# Designing a nanobody against acyl carrier protein

Target, acyl carrier protein from Enterobacterales: MDFNGILALLTDIGIPEEVLGDADGSWHLRSDLALSSAETVALQAQLQPLVGGPVSLWGGQDFTLDDLVALVNGTEKAGVS

Starting nanobody, numbered sequentially along the chain: QVQLVETGGGLVQAGGSLRLSCAASGRDLKYFAVAWFRQAPGTEREFVALINRNGDTDYADSVKGRFVISRDNDKNMAYLQMNSLKSEDTAIYYCGAASRNSASALRRPSKQPYWGQGTQVTVSS

Modelled complex:
């Protein structure tokens, strides 16, 4: 799954396309996209079948969109537990 | 695409005030954070002030307490009220817009996908 696939997941959970239109991999889920708790839970649920295991976006780390691409492709060092 | 046009620049005496406007068209400004930058000859664009999509503001230390940024999404406008102007405030002022929300990114000129053409502010003694 590539960056555009991650954008599609964000659209599916309700993030406006107008916000995402200029997004790049450096954007953060909380500080840039301002994901709510409900949106975070929805995103975790969308990611779980792609990762093949539990996904945690909670905690101290504010993940980037590049971090999500890496997580889905099995190269991210955090977020799977 | 969003188009941005700055207005309100001009010549003003030190200690005076100006209000800059940034008019947006093509897209709703409510989806954007707005940041003001300025550039004097021979320098890089310098961060001045930002207001994010949630209405949170941040200022450069050099202008804090003198400048006030605001927005009116119904009019698709952002504003920079500049008070107690000093000669070192002389520059071309640019508004930038980005749909990302973090202050650390919005303070960087390289993170602004959209810019206006600029408006000259000249502060004389």
């Amino acid at each position: 799954m590539d960056f555009n696939g991650i954008l599609a997941l964000l659209t599916d959970i309700g993030i406006p396309e107008e916000v995402l239109g200029d997004a790049d991999g450096s954007w953060h889920l909380r500080s840039d996209l301002a994901l709510s708790s409900a949106e975070t839970v929805a995103l975790q649920a969308q990611l779980q079948p792609l990762v093949g295991g539990p996904v945690s976006l909670w905690g101290g780390q504010d993940f980037t969109l590049d971090d999500l691409v890496a997580l889905v492709n099995g190269t991210e060092k955090a977020g799977v537990s | 695409q969003v188009q941005l046009v700055e207005t309100g620049g001009g010549l003003v005496q030190a200690g005076g005030s100006l209000r800059l406007s940034c008019a947006a068209s093509g897209r709703d400004l409510k989806y954007f954070a707005v940041a003001w930058f300025r550039q004097a000859p021979g320098t890089e664009r310098e961060f001045v002030a930002l207001i994010n999509r949630n209405g949170d503001t941040d200022y450069a230390d050099s202008v804090k307490g003198r400048f006030v940024i605001s927005r009116d999404n119904d009019k698709n406008m952002a504003y920079l009220q500049m008070n107690s102007l000093k000669s070192e405030d002389t520059a071309i002022y640019y508004c930038g817009a980005a749909s990302r929300n973090s202050a650390s990114a919005l303070r960087r000129p390289s993170k602004q996908p959209y810019w206006g053409q600029g408006t000259q502010v000249t502060v004389s003694s």

All structures and outcomes here rest on computed predictions, not on experimental structures or measured affinities.

## Step 1

What happens when the binder's CDR3 changes from S to D at position 99? Predicted binding is far weaker. The serine rests against target V19 and hydrogen-bonds to its backbone, whereas the variant has no reliable pose. Aspartate probably suits neither the hydrophobic valine nor the nearby acidic residues.

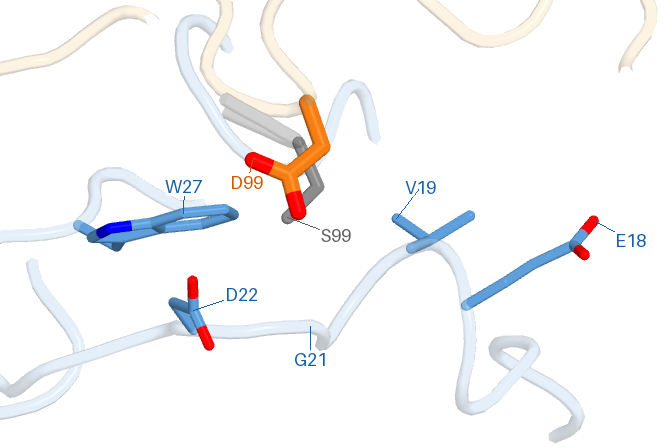
S to D at position 99, old side chain gray and new orange, with target E18, V19, G21, D22 and W27 in blue. Each close-up shows one of several predicted models, with close polar atoms joined by dashes; the description keeps to bonds found in a majority of the models.

## Step 2

How does Y to L at position 31 fare alongside R to P at position 100? The pair is predicted to diminish binding sharply, and no dependable pose emerges. In the baseline, CDR1's Y31 lies against target P16 and E18. CDR3's R100 hydrogen-bonds to target S26, leans on W27 and forms a salt bridge with D32. Proline cannot supply that charge, though either replacement could contribute to the loss.

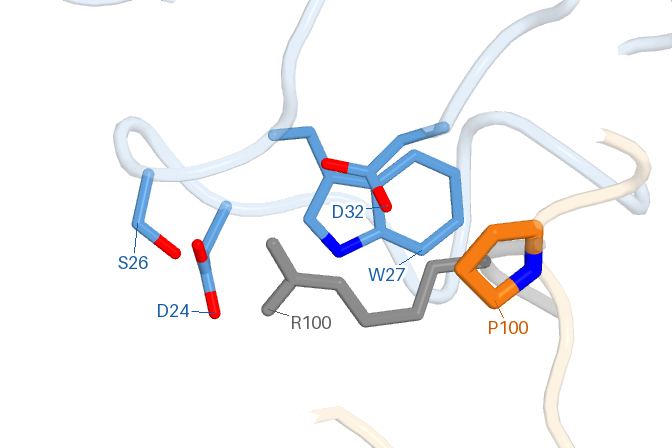
R to P at position 100, with target D24, S26, W27 and D32.

## Step 3

What about S to L at position 99? This variant is predicted to bind much more weakly, and its placement is uncertain. Leucine seems a natural partner for target V19, but it gives up serine's hydrogen bond and may be too bulky for the space.

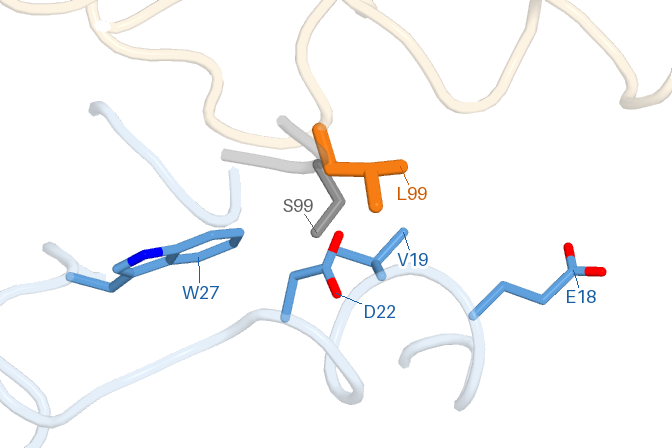
S to L at position 99, with target E18, V19, D22 and W27.

## Step 4

What does R to V at position 100 do alone? It makes a far poorer predicted binder, with no trustworthy pose. Short, uncharged valine can offer neither the salt bridge to target D32 nor arginine's long surface against W27, which plausibly explains the drop.

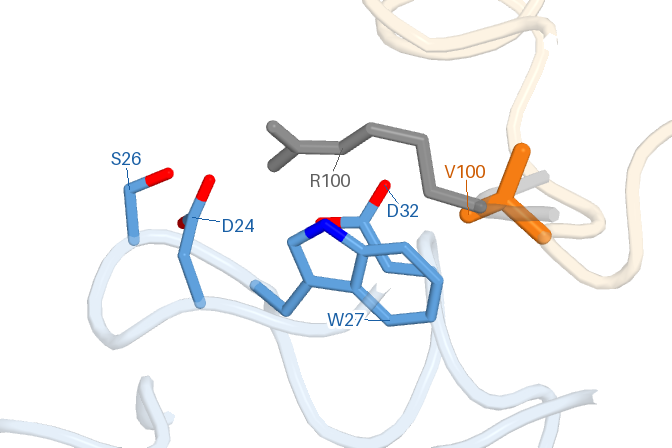
R to V at position 100, with target D24, S26, W27 and D32.

## Step 5

What follows from N to G at position 101, in CDR3? Predicted binding falls steeply. N101 nestles against target D32 and hydrogen-bonds to it through its own backbone. Glycine keeps those backbone atoms, yet the model cannot place the variant confidently. Lost side-chain contact or a floppier loop may be responsible.

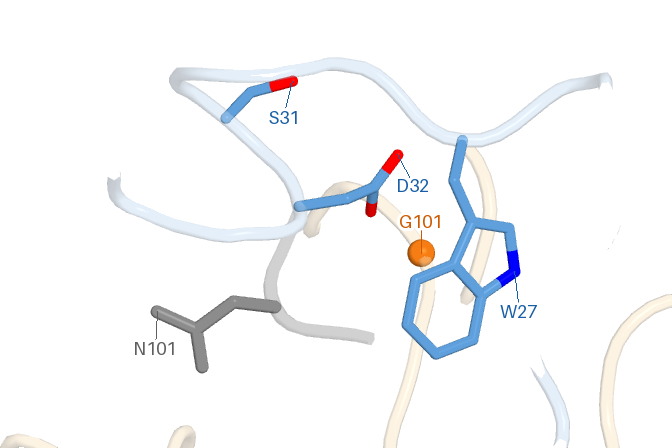
N to G at position 101, laid onto the earlier design's pose, with target W27, S31 and D32.

## Step 6

How does a polar replacement, R to N at position 100, compare? It is predicted to diminish binding greatly and yields no settled pose. Asparagine can donate hydrogen bonds but is short and neutral, suggesting that polarity alone cannot replace arginine's pairing with target D32.

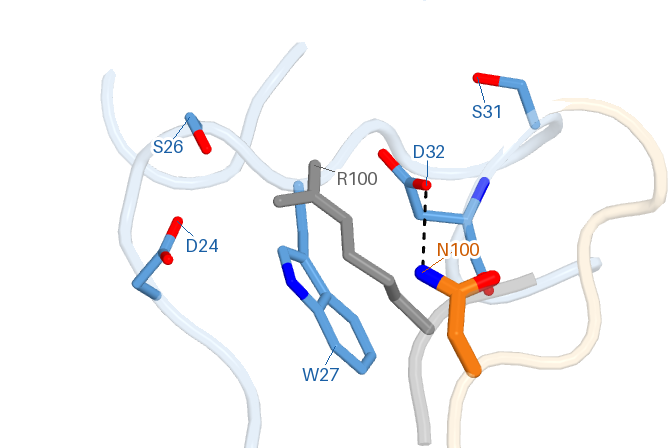
R to N at position 100, with target D24, S26, W27, S31 and D32.

## Step 7

Suppose R to N at position 100 comes with N to R at position 101? Predicted binding is far weaker than the baseline's, without a reliable pose. Both original residues engage target D32. The swap preserves overall charge, so the arginine's exact location appears to matter.

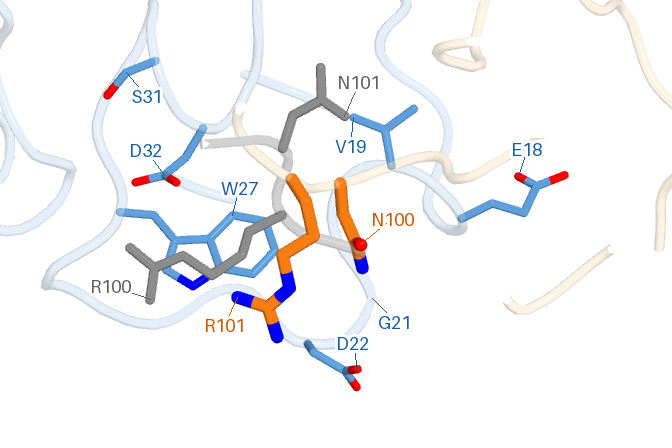
R to N at position 100 and N to R at position 101, with target E18, V19, G21, D22, W27, S31 and D32.

## Step 8

What comes of S to F at position 99 with Q to Y at position 112? The result is a much poorer predicted binder whose pose is unresolved. CDR3's Q112 has no consistent target contact, while S99 sits directly on target V19. Crowding by phenylalanine would echo step 3, but the two effects cannot be separated.

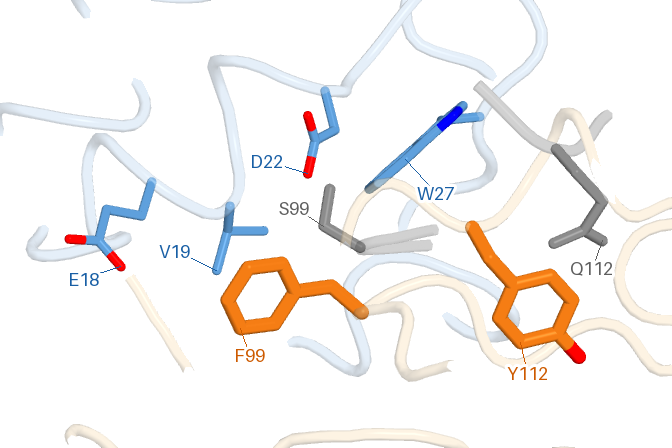
S to F at position 99 and Q to Y at position 112, with target E18, V19, D22 and W27.

## Step 9

How does CDR3 respond to S to Q at position 102? The design is predicted to bind more weakly. S102 fits against target S31, shares a backbone hydrogen bond with it, and bonds to D32 through both backbone and side chain. The variant has no dependable pose, perhaps because longer glutamine disturbs this close approach.

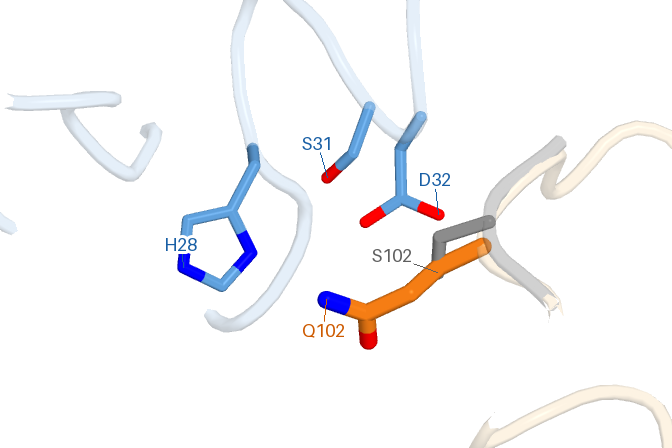
S to Q at position 102, with target H28, S31 and D32.

## Step 10

What is the effect of A to S at position 33, in CDR1? It is predicted to boost binding, and this design becomes the baseline. Neither residue touches the target consistently, and binder S102 even loses its side-chain hydrogen bond to target D32. The contacts do not explain the gain.

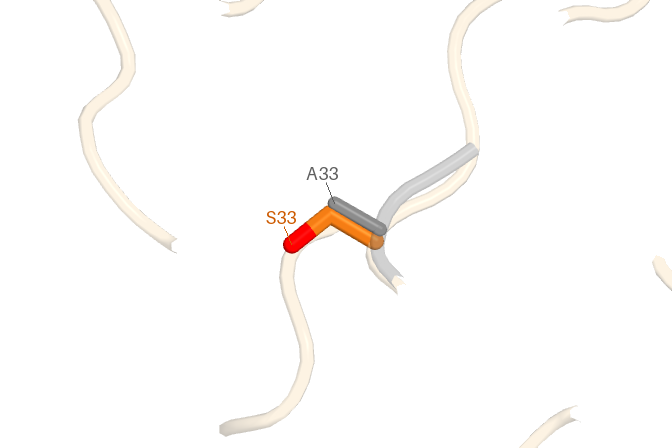
A to S at position 33, with no target residue close enough to draw.

## Step 11

What if S to T at position 102 accompanies Y to W at position 114? Predicted binding drops heavily, with no convincing pose. Threonine adds a branch where serine meets target S31. Tryptophan lacks the hydroxyl of CDR3's Y114, which touches and hydrogen-bonds to target D22. Either replacement could upset the fit.

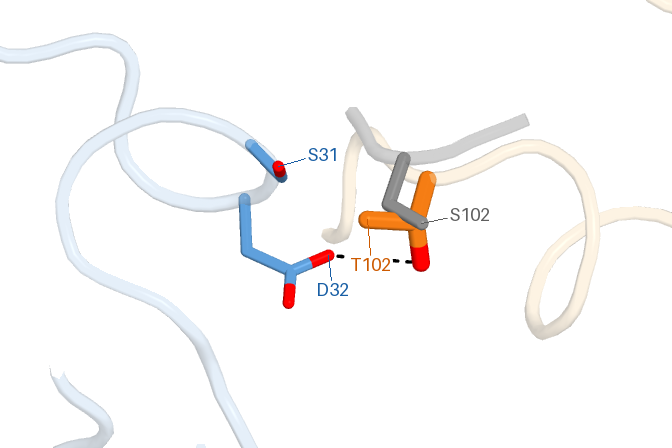
S to T at position 102, with target S31 and D32.

## Step 12

How do N to G at position 54 and S to A at position 99 perform together? The design is predicted to bind more tightly, and both replacements join the baseline. CDR2's N54 only grazes target A34, and glycine makes no lasting contact. A99 still rests on target V19 without serine's hydrogen bond, so small size seems more important there than that bond. Neither replacement can be credited alone.

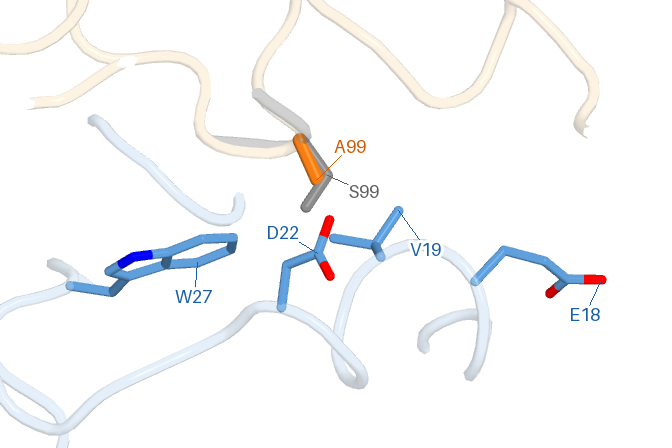
S to A at position 99, with target E18, V19, D22 and W27.

## Step 13

What results from F to R at position 32 with R to I at position 100? This is a far poorer predicted binder, and it cannot be placed reliably. CDR1's F32 only brushes target D22, while R100 holds target W27 and D32. Isoleucine cannot form the salt bridge, and an arginine added in CDR1 apparently does not compensate.

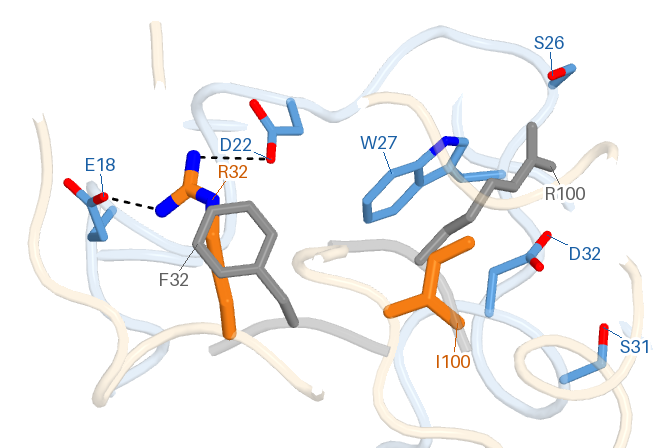
R to I at position 100 and F to R at position 32, with target E18, D22, S26, W27, S31 and D32.

## Step 14

What about Y to F at position 31 with A to M at position 99? Together they are predicted to diminish binding severely, leaving the pose uncertain. In this baseline, Y31 covers target P16, E18 and V19, and A99 also touches V19. Phenylalanine keeps the ring, so methionine's bulk is the likelier cause, though it is not tested alone.

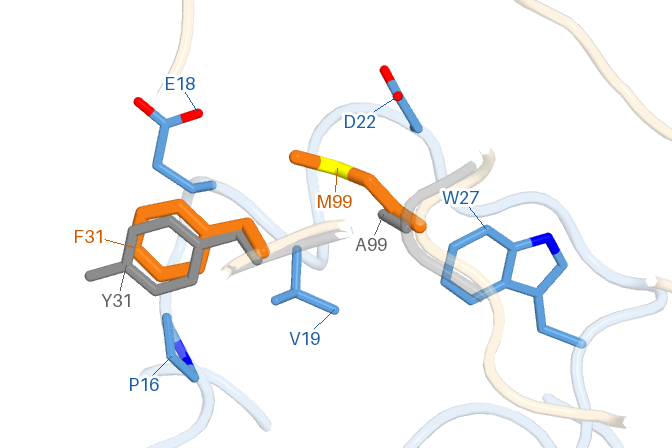
A to M at position 99 and Y to F at position 31, with target P16, E18, V19, D22 and W27.

## Step 15

How does F to V at position 32 fare with Q to L at position 112? Predicted binding is stronger, and both replacements carry into the baseline. F32's faint contact with target D22 disappears, and neither new residue engages the target steadily. However, binder A99 now reaches target D22 and W27 as well as V19. The pair may help indirectly by letting CDR3 settle closer.

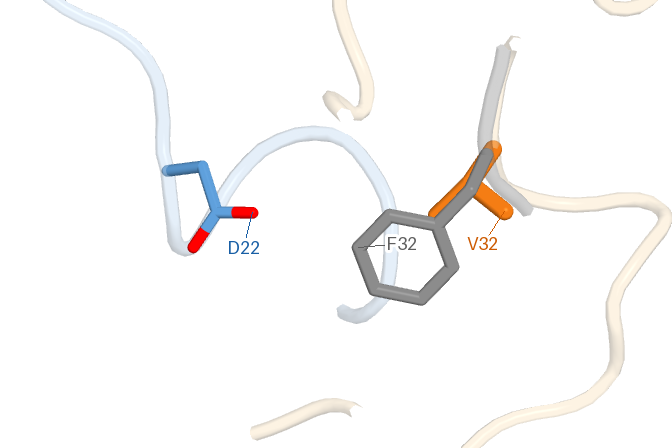
F to V at position 32, with target D22.

## Step 16

What happens with Y to F at position 31 and R to S at position 100? The variant is predicted to bind far more weakly. F31 retains tyrosine's contacts. S100 still touches target W27 and D32, but a hydrogen bond replaces the salt bridge. Binder A99 loses target W27, and binder N101 loses its packing and one hydrogen bond with D32 while picking up A34. The missing charge probably matters most, given steps 4 and 6.

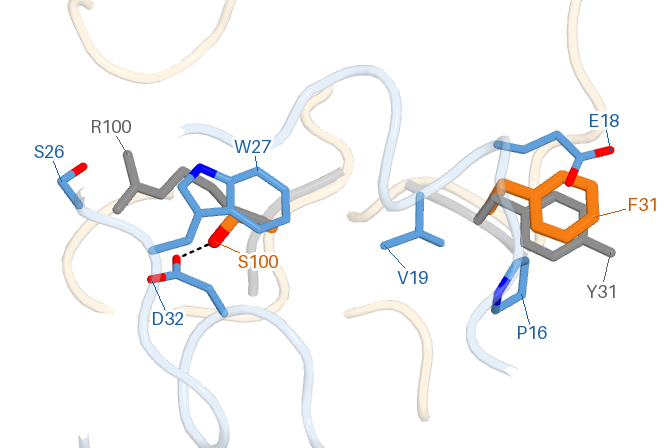
Y to F at position 31 and R to S at position 100, with target P16, E18, V19, S26, W27 and D32.

## Step 17

What follows from R to Y at position 53 with S to G at position 102? Predicted binding is much weaker. In CDR2, tyrosine keeps arginine's contact with target V19 but loses its hydrogen bond to the D32 backbone. G102 lets go of target S31 and bonds only to the D32 backbone. Binder A99 also loses target W27, and N101 loosens its hold on D32. The network around D32 seems to fray, though neither replacement is isolated.

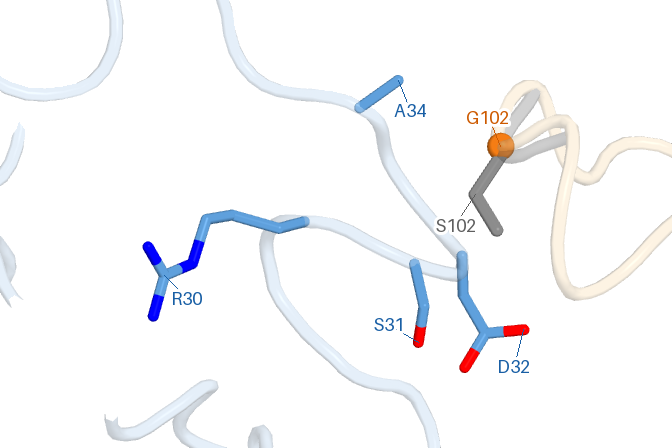
S to G at position 102, the old binder laid onto the new pose, with target R30, S31, D32 and A34.

## Step 18

How do A to S at position 99 and N to K at position 101 compare with the baseline? They give a much poorer predicted binder with no secure pose. A99 fits against target V19, D22 and W27, and N101 against D32. Serine is tolerated in the starting design, so suspicion falls on lysine, whose length may disturb the loop despite its complementary charge.

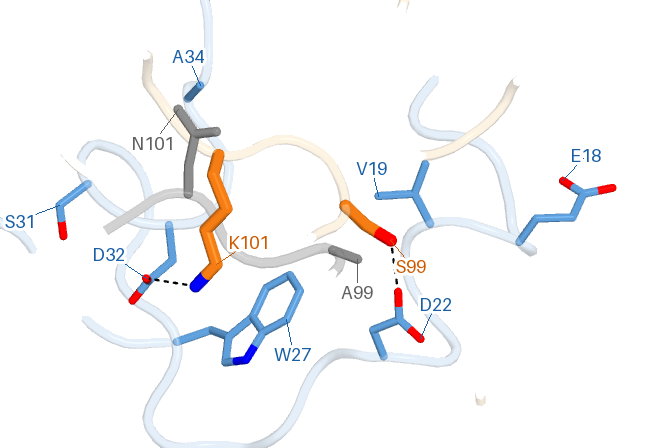
A to S at position 99 and N to K at position 101, with target E18, V19, D22, W27, S31, D32 and A34.

## The resulting design

The best design comes from step 15. It carries F to V at position 32, A to S at 33, N to G at 54, S to A at 99 and Q to L at 112. It is predicted to bind far more tightly than the start, with moderate confidence in the modelled interface.

Its sequence: QVQLVETGGGLVQAGGSLRLSCAASGRDLKYVSVAWFRQAPGTEREFVALINRGGDTDYADSVKGRFVISRDNDKNMAYLQMNSLKSEDTAIYYCGAAARNSASALRRPSKLPYWGQGTQVTVSS

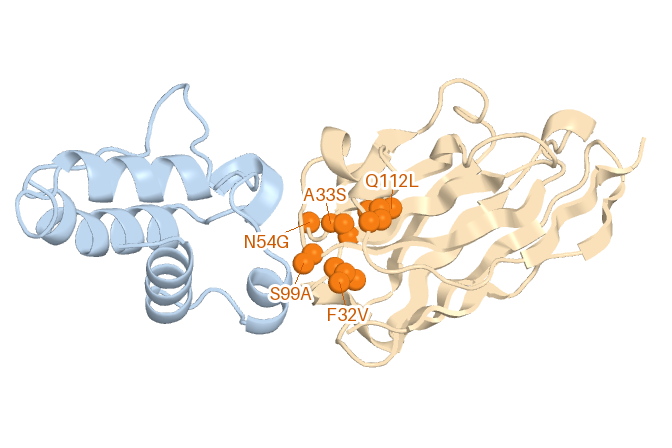
The whole final complex, target pale blue and binder pale orange, with side chains that differ from the start as orange spheres.

## What this target wants

The predictions favor a binder that surrounds target D32. R100 supplies a salt bridge and lies against W27 in a target loop, while R53, N101 and S102 add hydrogen bonds, largely involving backbone atoms. Every tested design that replaces one of these four fares worse, although R53 changes only in a pair.

On the target's helical stretch holding E18, V19 and D22, the predictions favor a small, uncharged residue at binder position 99, with alanine in the best design. Aromatic Y31 covers target P16, E18 and V19, and Y114 hydrogen-bonds to D22. Binder R27, never varied, forms a salt bridge with D22 and bonds to the E18 backbone.

The models argue against bulk or negative charge at position 99, losing arginine at 100, and resizing the side chains at 101 and 102. Four of the five retained replacements make no steady target contact, so the predictions favor preserving the central contacts while adjusting the residues around them.